Tuning a nanobody against Pseudomonas acyl carrier protein

Target, acyl carrier protein from Pseudomonas: MPARNSIDSSSKESMRAAIEIKVREVVSEVSGEDVRKVRLDSSLVSLDCEDNVEEIADAIQDEFDLDQIDDDVVEGWRTVGDICRYVLKYP

Starting nanobody, numbered sequentially along the chain: QVQLVESGGGLVQAGGSLRLSCAASGSTGFIFMMGWYRQAPGKQRELVAAIDVFGNINYADSVKGRFTLSRDNAKNTVYLQMNSLKPEDTAVYYCNVGGLRQYWGQGTQVTVSS

The predicted pose of the binder on its target:
Amino acid sequence: MPARNSIDSSSKESMRAAIEIKVREVVSEVSGEDVRKVRLDSSLVSLDCEDNVEEIADAIQDEFDLDQIDDDVVEGWRTVGDICRYVLKYP
Amino acid sequence: QVQLVESGGGLVQAGGSLRLSCAASGSTGFIFMMGWYRQAPGKQRELVAAIDVFGNINYADSVKGRFTLSRDNAKNTVYLQMNSLKPEDTAVYYCNVGGLRQYWGQGTQVTVSS
């Protein structure tokens, strides 16, 4: 019978892709940047988001129904990918 | 919290049809997948059919061509049309909604008599 891990891996990849798209949309909306310019390796500084990081955190909390994200975590975000990794690892 | 409302199970003769529905409501948050699993006595729960947010549908090999999953995005509802039912399809069918967490319905019994 097929290994459970192969089925779970495919589902996790689809979920990761869906989460990444949604995070990029949130950052695009808050930053005003075209979503095509919002990539996972995009720096929040280069997107002019360092003054908006709390607004991004609030929007992420709302979109994914998360508890309040600790200030230390939010202050540590450097790229869009950092936000995605936080959501993916959210307990 | 997400609430799941399942319906459509029952007893049917082999060769017959049933349609299951599952509506997700409440504070849904991000939903990336909706679908159906089933569990027969003494067996592990297995995927039957699921649809992701991109519209990709995955069916178990044992049901391809006989079962059709469809979705009404406006209602956060999925339907499983089950045709050409066999006794081997007898199981408790569970709605599954996947986001960051997984949510499961209470299950609905499908019994296919020969």

Every structure and every effect on binding described here comes from computational prediction, not from measurement.

1. Q: The first mutant combines S27R, F54Y and L100R. In the starting nanobody, S27 grazes target D65, F54 rests on target A17, A18 and I21, and L100 lies against target F64 and V87. How does it compare with the start?

A: It ranks far lower, so the starting design remains the current lead. No reliable binding pose emerges. Putting charged arginine against a hydrophobic patch is a plausible cause, but any of the swaps could contribute.

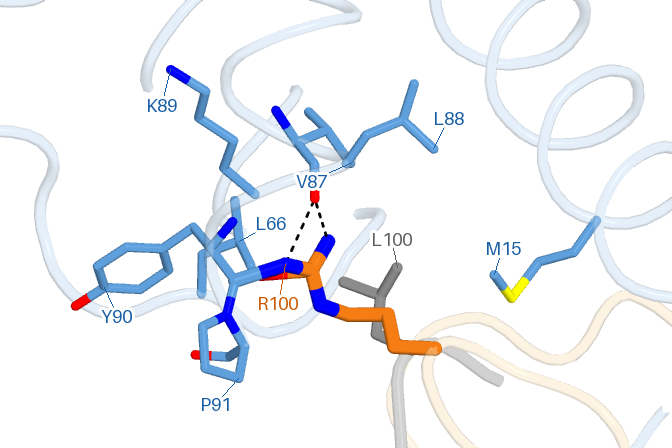
L100R near target M15, L66, V87 and Y90, with the old side chain gray, the new one orange and target residues blue. Here and below, any dashes link polar atoms that lie close in one sampled model; the text follows the consensus of the predictions, so the two can differ.

2. Q: What happens with G98E and L100I, both in CDR3? Binder G98 has no consistent contact with the target, while L100 meets target F64 and V87.

A: Predicted binding is improved, and this mutant becomes the current lead. I100 keeps those partners and adds target I19, L66 and Y90, while E98 brushes target I7 and M15. Binder R101 gains a salt bridge to target D67, and binder Y103 a hydrogen bond to target D65. Isoleucine branches closer to the backbone than leucine and may fit this patch better, though the swaps were not tested separately.

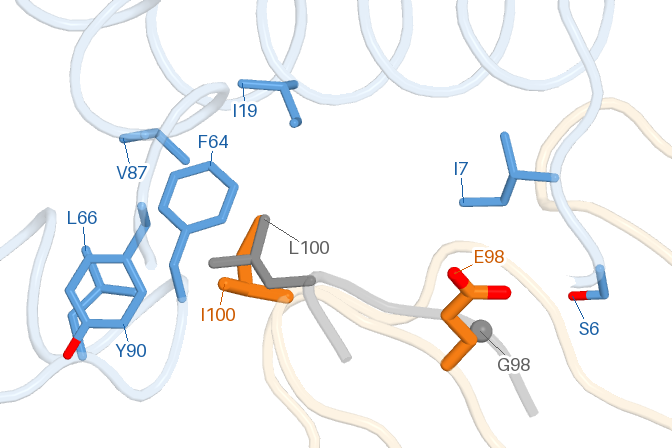
L100I and G98E with target S6, I7, I19, F64, L66, V87 and Y90.

3. Q: Next come F30L, M33S and G99A. Binder F30, in CDR1, touches target A18, I19, K22 and F64 and shares a backbone hydrogen bond with target E63. Binder M33 has no regular partner, and G99 grazes target M15. Where does this mutant rank?

A: It ranks higher, and all three swaps are carried forward. In a shifted pose, L30 keeps the backbone bond and target F64, while S33 and A99 make no lasting contact. Binder F32 trades target S14 for I19 and F64, and binder S27 hydrogen-bonds to target D65. Binder I100 loses target I19, and R101 its bridge to target D67. The smaller leucine may leave room for F32 to settle onto the hydrophobic surface.

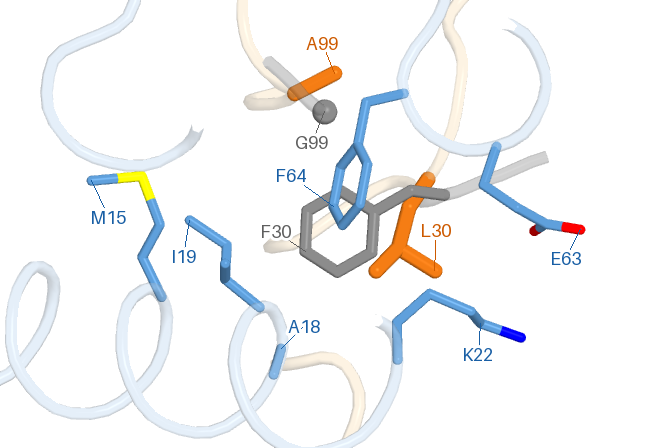
F30L and G99A with target M15, A18, I19, K22, E63 and F64.

4. Q: Binder S27 and E98 now hydrogen-bond to target D65 and S11 respectively, and F32 covers target M15, A18, I19 and F64. What do S27K, F32I and E98H do?

A: The predicted effect is negative, and the current lead stands. K27 leans on target D65 without forming a salt bridge, and I32 and H98 each pack only against target M15. Losing the broad aromatic ring probably matters, although both hydrogen bonds disappear too.

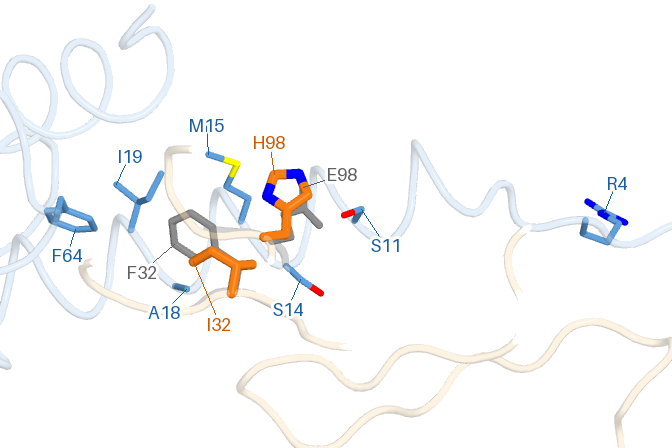
F32I and E98H with target S11, M15, A18, I19 and F64.

5. Q: How do F54G and I100D fare? Binder F54, in CDR2, lies along a target helix at S14, A17, A18 and I21, while I100 sits against target F64, L66 and Y90.

A: The mutant is predicted to bind far more weakly and cannot be placed reliably on the target. Glycine removes a packing side chain, and aspartate brings a charge that is costly to bury, so both hydrophobic anchors probably suffer.

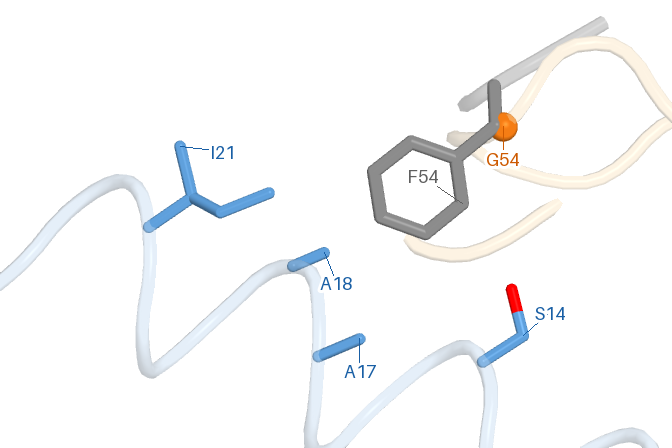
F54G, overlaid on the earlier design's pose, with target S14, A17, A18 and I21.

6. Q: Binder G29 skims target E63, F64 and D65, and V53 just reaches target A18. What follows from enlarging both, with G29R and V53I?

A: Predicted binding is greatly reduced. R29 only brushes target E63, and I53 has no stable partner. The binder shifts, picking up contacts with target I19 and S11 but losing the hydrogen bonds from its S27 and L30, and F32 leaves target A18. The loop may depend on glycine's small size or flexibility, though V53I could share the blame.

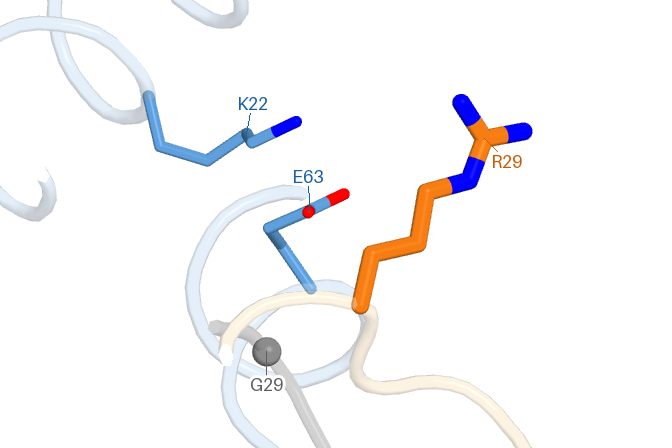
G29R with target K22 and E63, the old binder overlaid on the new pose.

7. Q: This mutant joins M34E and N58E with the reversal I100L. Binder M34 makes no regular target contact, N58 grazes target I7, and I100 meets target F64, L66 and Y90. What is the effect?

A: It ranks far lower. Neither glutamate engages the target, and L100 exchanges target L66 for V87. Binder S27 and R101 lose their hydrogen bonds to target D65, and F54 loses target A17. This fits a preference for isoleucine at 100, but M34 typically points into a nanobody's core, where a charge could also do harm.

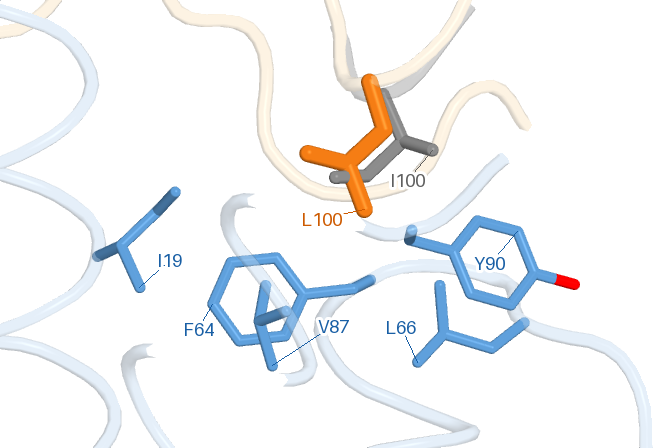
I100L with target I19, F64, L66, V87 and Y90.

8. Q: Binder R101 forms a salt bridge with target D65 and hydrogen-bonds to that residue's backbone. What does R101F do on its own?

A: The predicted effect is strongly negative, with no trustworthy pose. Phenylalanine offers neither a positive charge nor a side-chain hydrogen-bond donor, which suggests that this acidic target loop needs a polar, complementary partner.

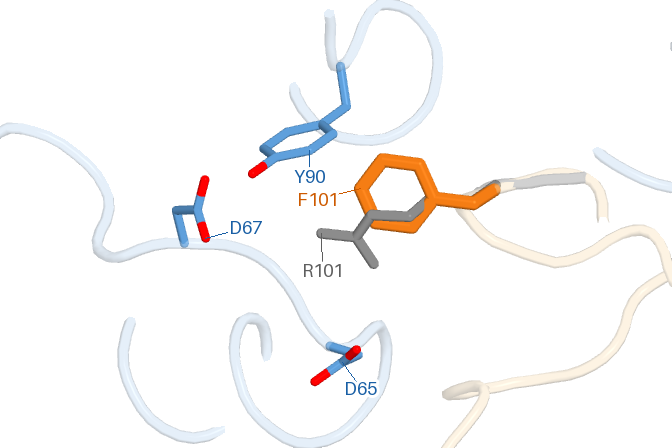
R101F, overlaid on the earlier design's pose, with target D65, D67 and Y90.

9. Q: F54H exchanges one ring for another where the binder covers target S14, A17, A18 and I21. How does it rank?

A: Far lower than the current lead. H54 keeps only a glancing contact with target S14. Binder R101 regains its bridge to target D67, while S27 loses its bond to target D65. Histidine is smaller and more polar, and probably suits this largely nonpolar helix face poorly.

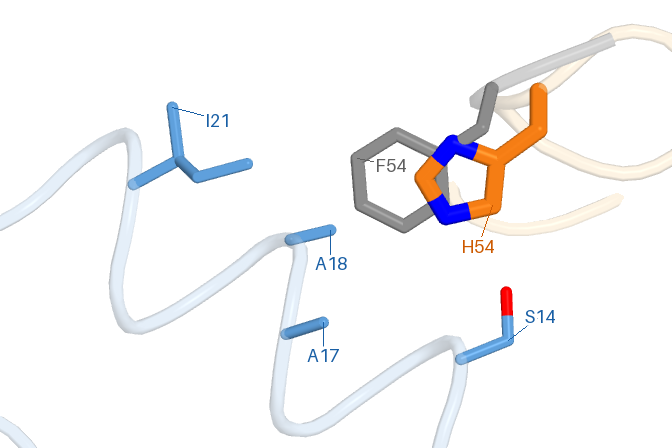
F54H with target S14, A17, A18 and I21.

10. Q: What about G29Y with L30I? Binder G29 lightly touches target E63, F64 and D65, while L30 rests on target F64 and makes the backbone bond to target E63.

A: Predicted binding is sharply reduced. Yet Y29 presses against all of glycine's neighbors, I30 keeps leucine's interactions and adds target K22, and binder R45 reaches target P2. The pose moves and binder S27 loses its hydrogen bond, but the contacts do not readily explain so large a drop.

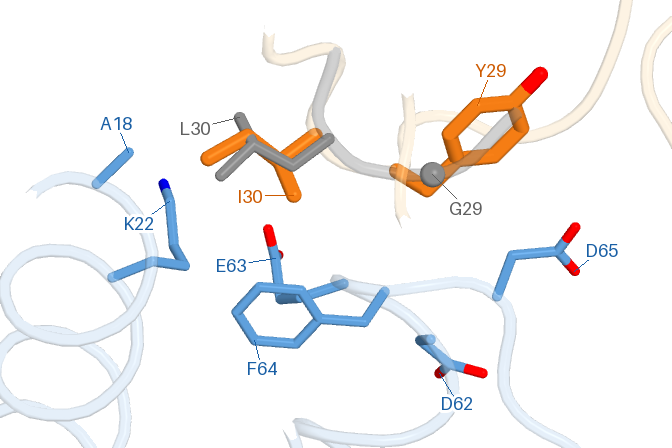
L30I and G29Y with target A18, K22, D62, E63, F64 and D65.

11. Q: F54I puts a branched aliphatic side chain in place of the ring lying on target S14, A17, A18 and I21. What is the result?

A: This mutant is predicted to bind much more weakly. I54 merely brushes target S14. In the altered pose, binder V53 settles on target A18 and R101 bridges to target D67, while S27 lets go of target D65. Hydrophobicity alone seems insufficient at 54, where phenylalanine's reach and flat face probably count too.

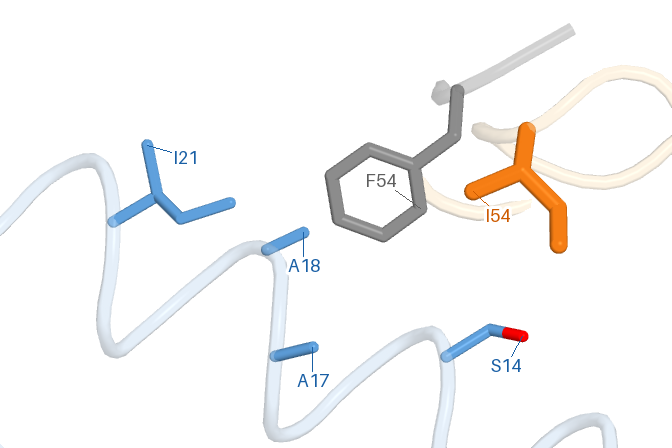
F54I beside target S14, A17, A18 and I21.

12. Q: Binder I100 sits among target F64, L66 and Y90, two of them aromatic. How does I100Y fare?

A: It ranks far lower, and no dependable complex is predicted. Tyrosine is longer, more rigid and tipped with a hydroxyl, so it may not fit a site that accommodates isoleucine or leucine.

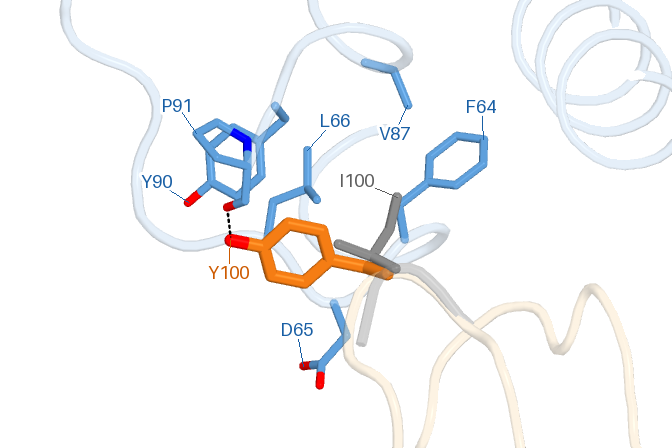
I100Y with target F64, D65, L66, V87, Y90 and P91.

13. Q: Binder F54 spans target S14, A17, A18 and I21, and R101 holds target D65 by both side chain and backbone. What comes of F54T with R101Y?

A: Predicted binding is greatly reduced, and the pose is too uncertain to read. Threonine probably covers too little of the helix, and tyrosine cannot make a salt bridge. Both readings agree with the earlier single swaps at these positions.

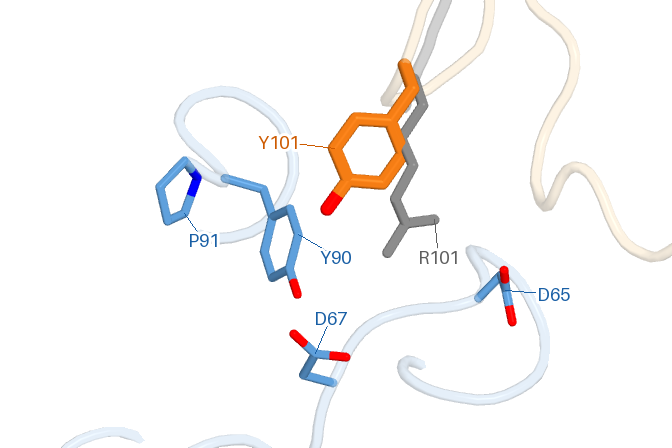
R101Y, overlaid on the earlier design's pose, with target D65, D67, Y90 and P91.

14. Q: Binder G29 skims target E63, F64 and D65, and E98 hydrogen-bonds to target S11. Where do G29S and E98F take the design?

A: It falls far below the current lead in rank. S29 hydrogen-bonds to target E63, and F98 lies against target R4 and I7. As the pose moves, binder L30 and I100 reach target I19, and I100 gains a backbone hydrogen bond to target R4. However, binder S27 and L30 lose their hydrogen bonds, and F32 leaves target A18. The new contacts may come at the price of a well-seated CDR1.

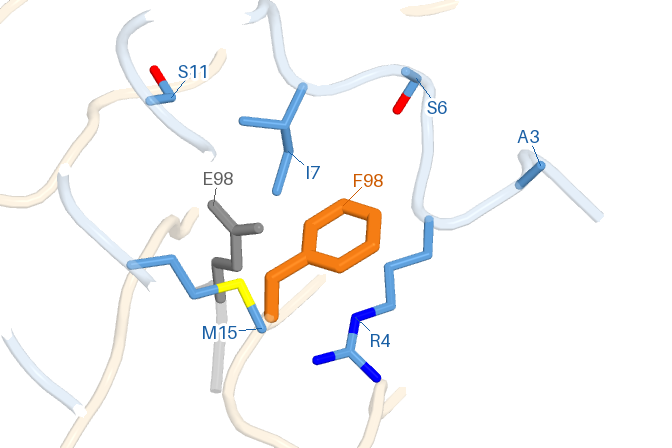
E98F with target A3, R4, S6, I7, S11 and M15.

15. Q: Binder D52, in CDR2, hydrogen-bonds to target S14. What happens when D52N removes its charge while keeping its size?

A: The mutant is predicted to bind more tightly and becomes the current lead. N52 only grazes target S14, and binder S27 loses its bond to target D65, so the contacts do not explain the gain. A neutral amide may be cheaper to shield from water, or less repelled by this acidic protein.

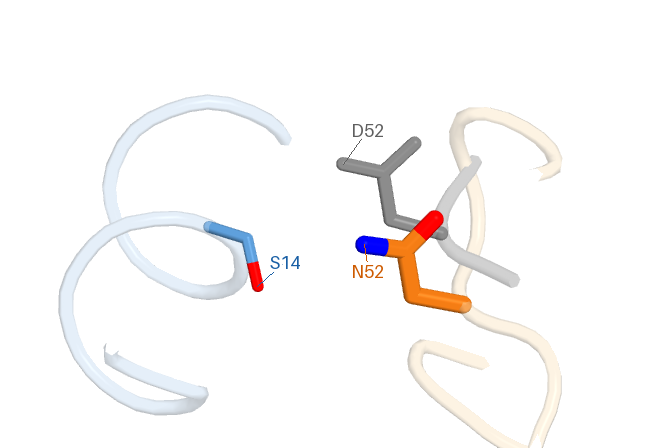
D52N beside target S14.

16. Q: Binder L30 now touches target A18 and F64 and bonds to the backbone of target E63. F54 covers target S14, A17, A18 and I21, and binder N58 has no regular partner. What do L30F, F54M and N58D do?

A: Their predicted effect is strongly negative. F30 trades target A18 for K22, and binder R45 reaches target P2, but M54 retains just a light touch on target S14. D58 also lands near target D8. Lost helix packing and repulsion between like charges are both plausible causes.

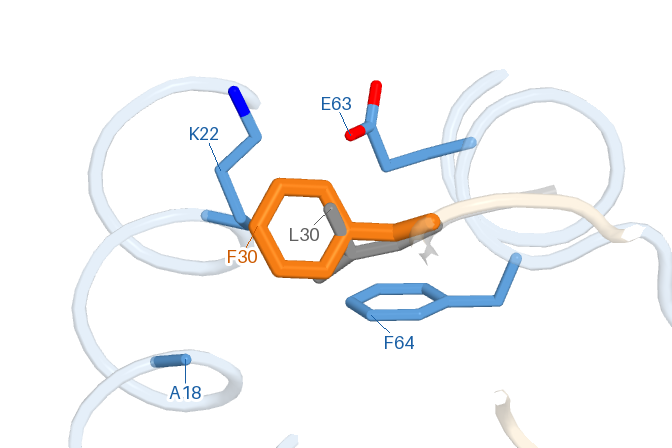
L30F with target A18, K22, E63 and F64.

17. Q: How do G29S, V53I and F54L fare together? Binder G29 brushes target E63, F64 and D65, V53 grazes target A18, and F54 rests on target S14, A17, A18 and I21.

A: The mutant ranks far lower. The pose changes, L54 moves toward target S10, S11 and S14, and S29 and I53 make only faint contacts. Despite new contacts with target I19 and D65, binder L30 loses its backbone bond and F32 leaves target A18 and F64. Leucine may fail to hold the binder in register along the helix, though earlier mutants that replace G29 also shift.

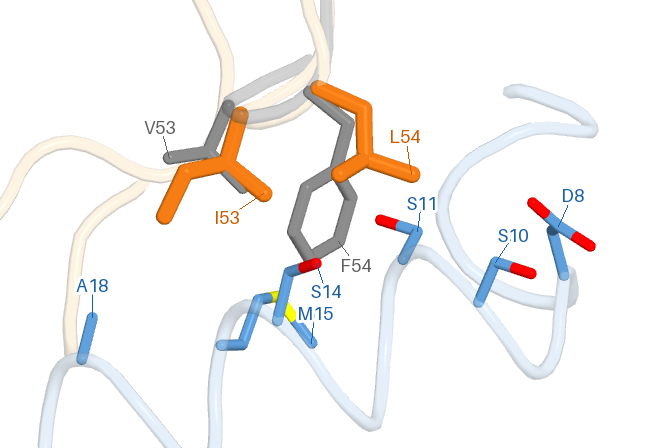
F54L and V53I with target D8, S10, S11, S14, M15 and A18, the old binder overlaid on the new pose.

The best design overall is mutant 15, which carries F30L, M33S, D52N, G98E, G99A and L100I. It ranks far higher than the start, and its interface is predicted with confidence.

Final nanobody: QVQLVESGGGLVQAGGSLRLSCAASGSTGLIFSMGWYRQAPGKQRELVAAINVFGNINYADSVKGRFTLSRDNAKNTVYLQMNSLKPEDTAVYYCNVEAIRQYWGQGTQVTVSS

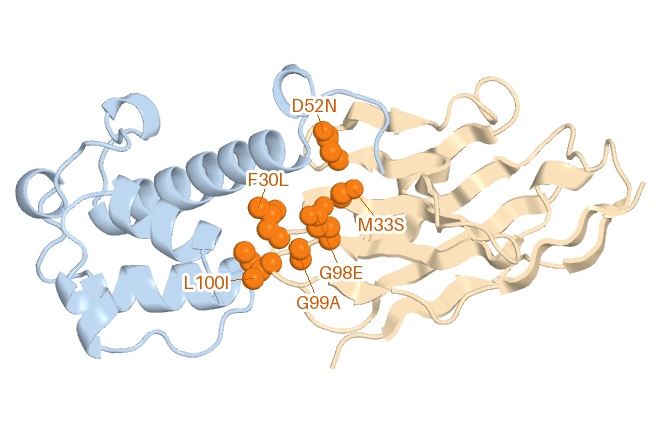
The whole final complex, with the target pale blue, the binder pale orange and side chains that differ from the start as orange spheres.

The predictions favor a binder that covers the target's hydrophobic surface with closely fitted side chains from all three CDRs. In CDR1, L30 meets target A18 and F64 and bonds to the backbone of target E63, while aromatic F32 spreads over target M15, A18, I19 and F64. In CDR2, position 54 favors phenylalanine's flat, nonpolar ring against target S14, A17, A18 and I21. In CDR3, position 100 favors a branched aliphatic residue, isoleucine in the best design, against target F64, L66 and Y90. Beside it, R101 supplies a positive charge and a hydrogen bond for target D65. At binder position 52, neutral asparagine is preferred to aspartate.

Single swaps argue most clearly against histidine or isoleucine at binder position 54, tyrosine at 100 and phenylalanine at 101. With less certainty, combined swaps argue against a charge at 100, a smaller residue at 32, an acid at 34 or 58, and replacing G29. Extra contacts alone are a poor guide: the predictions favor keeping the hydrophobic anchors seated and the arginine paired with the target's acidic loop.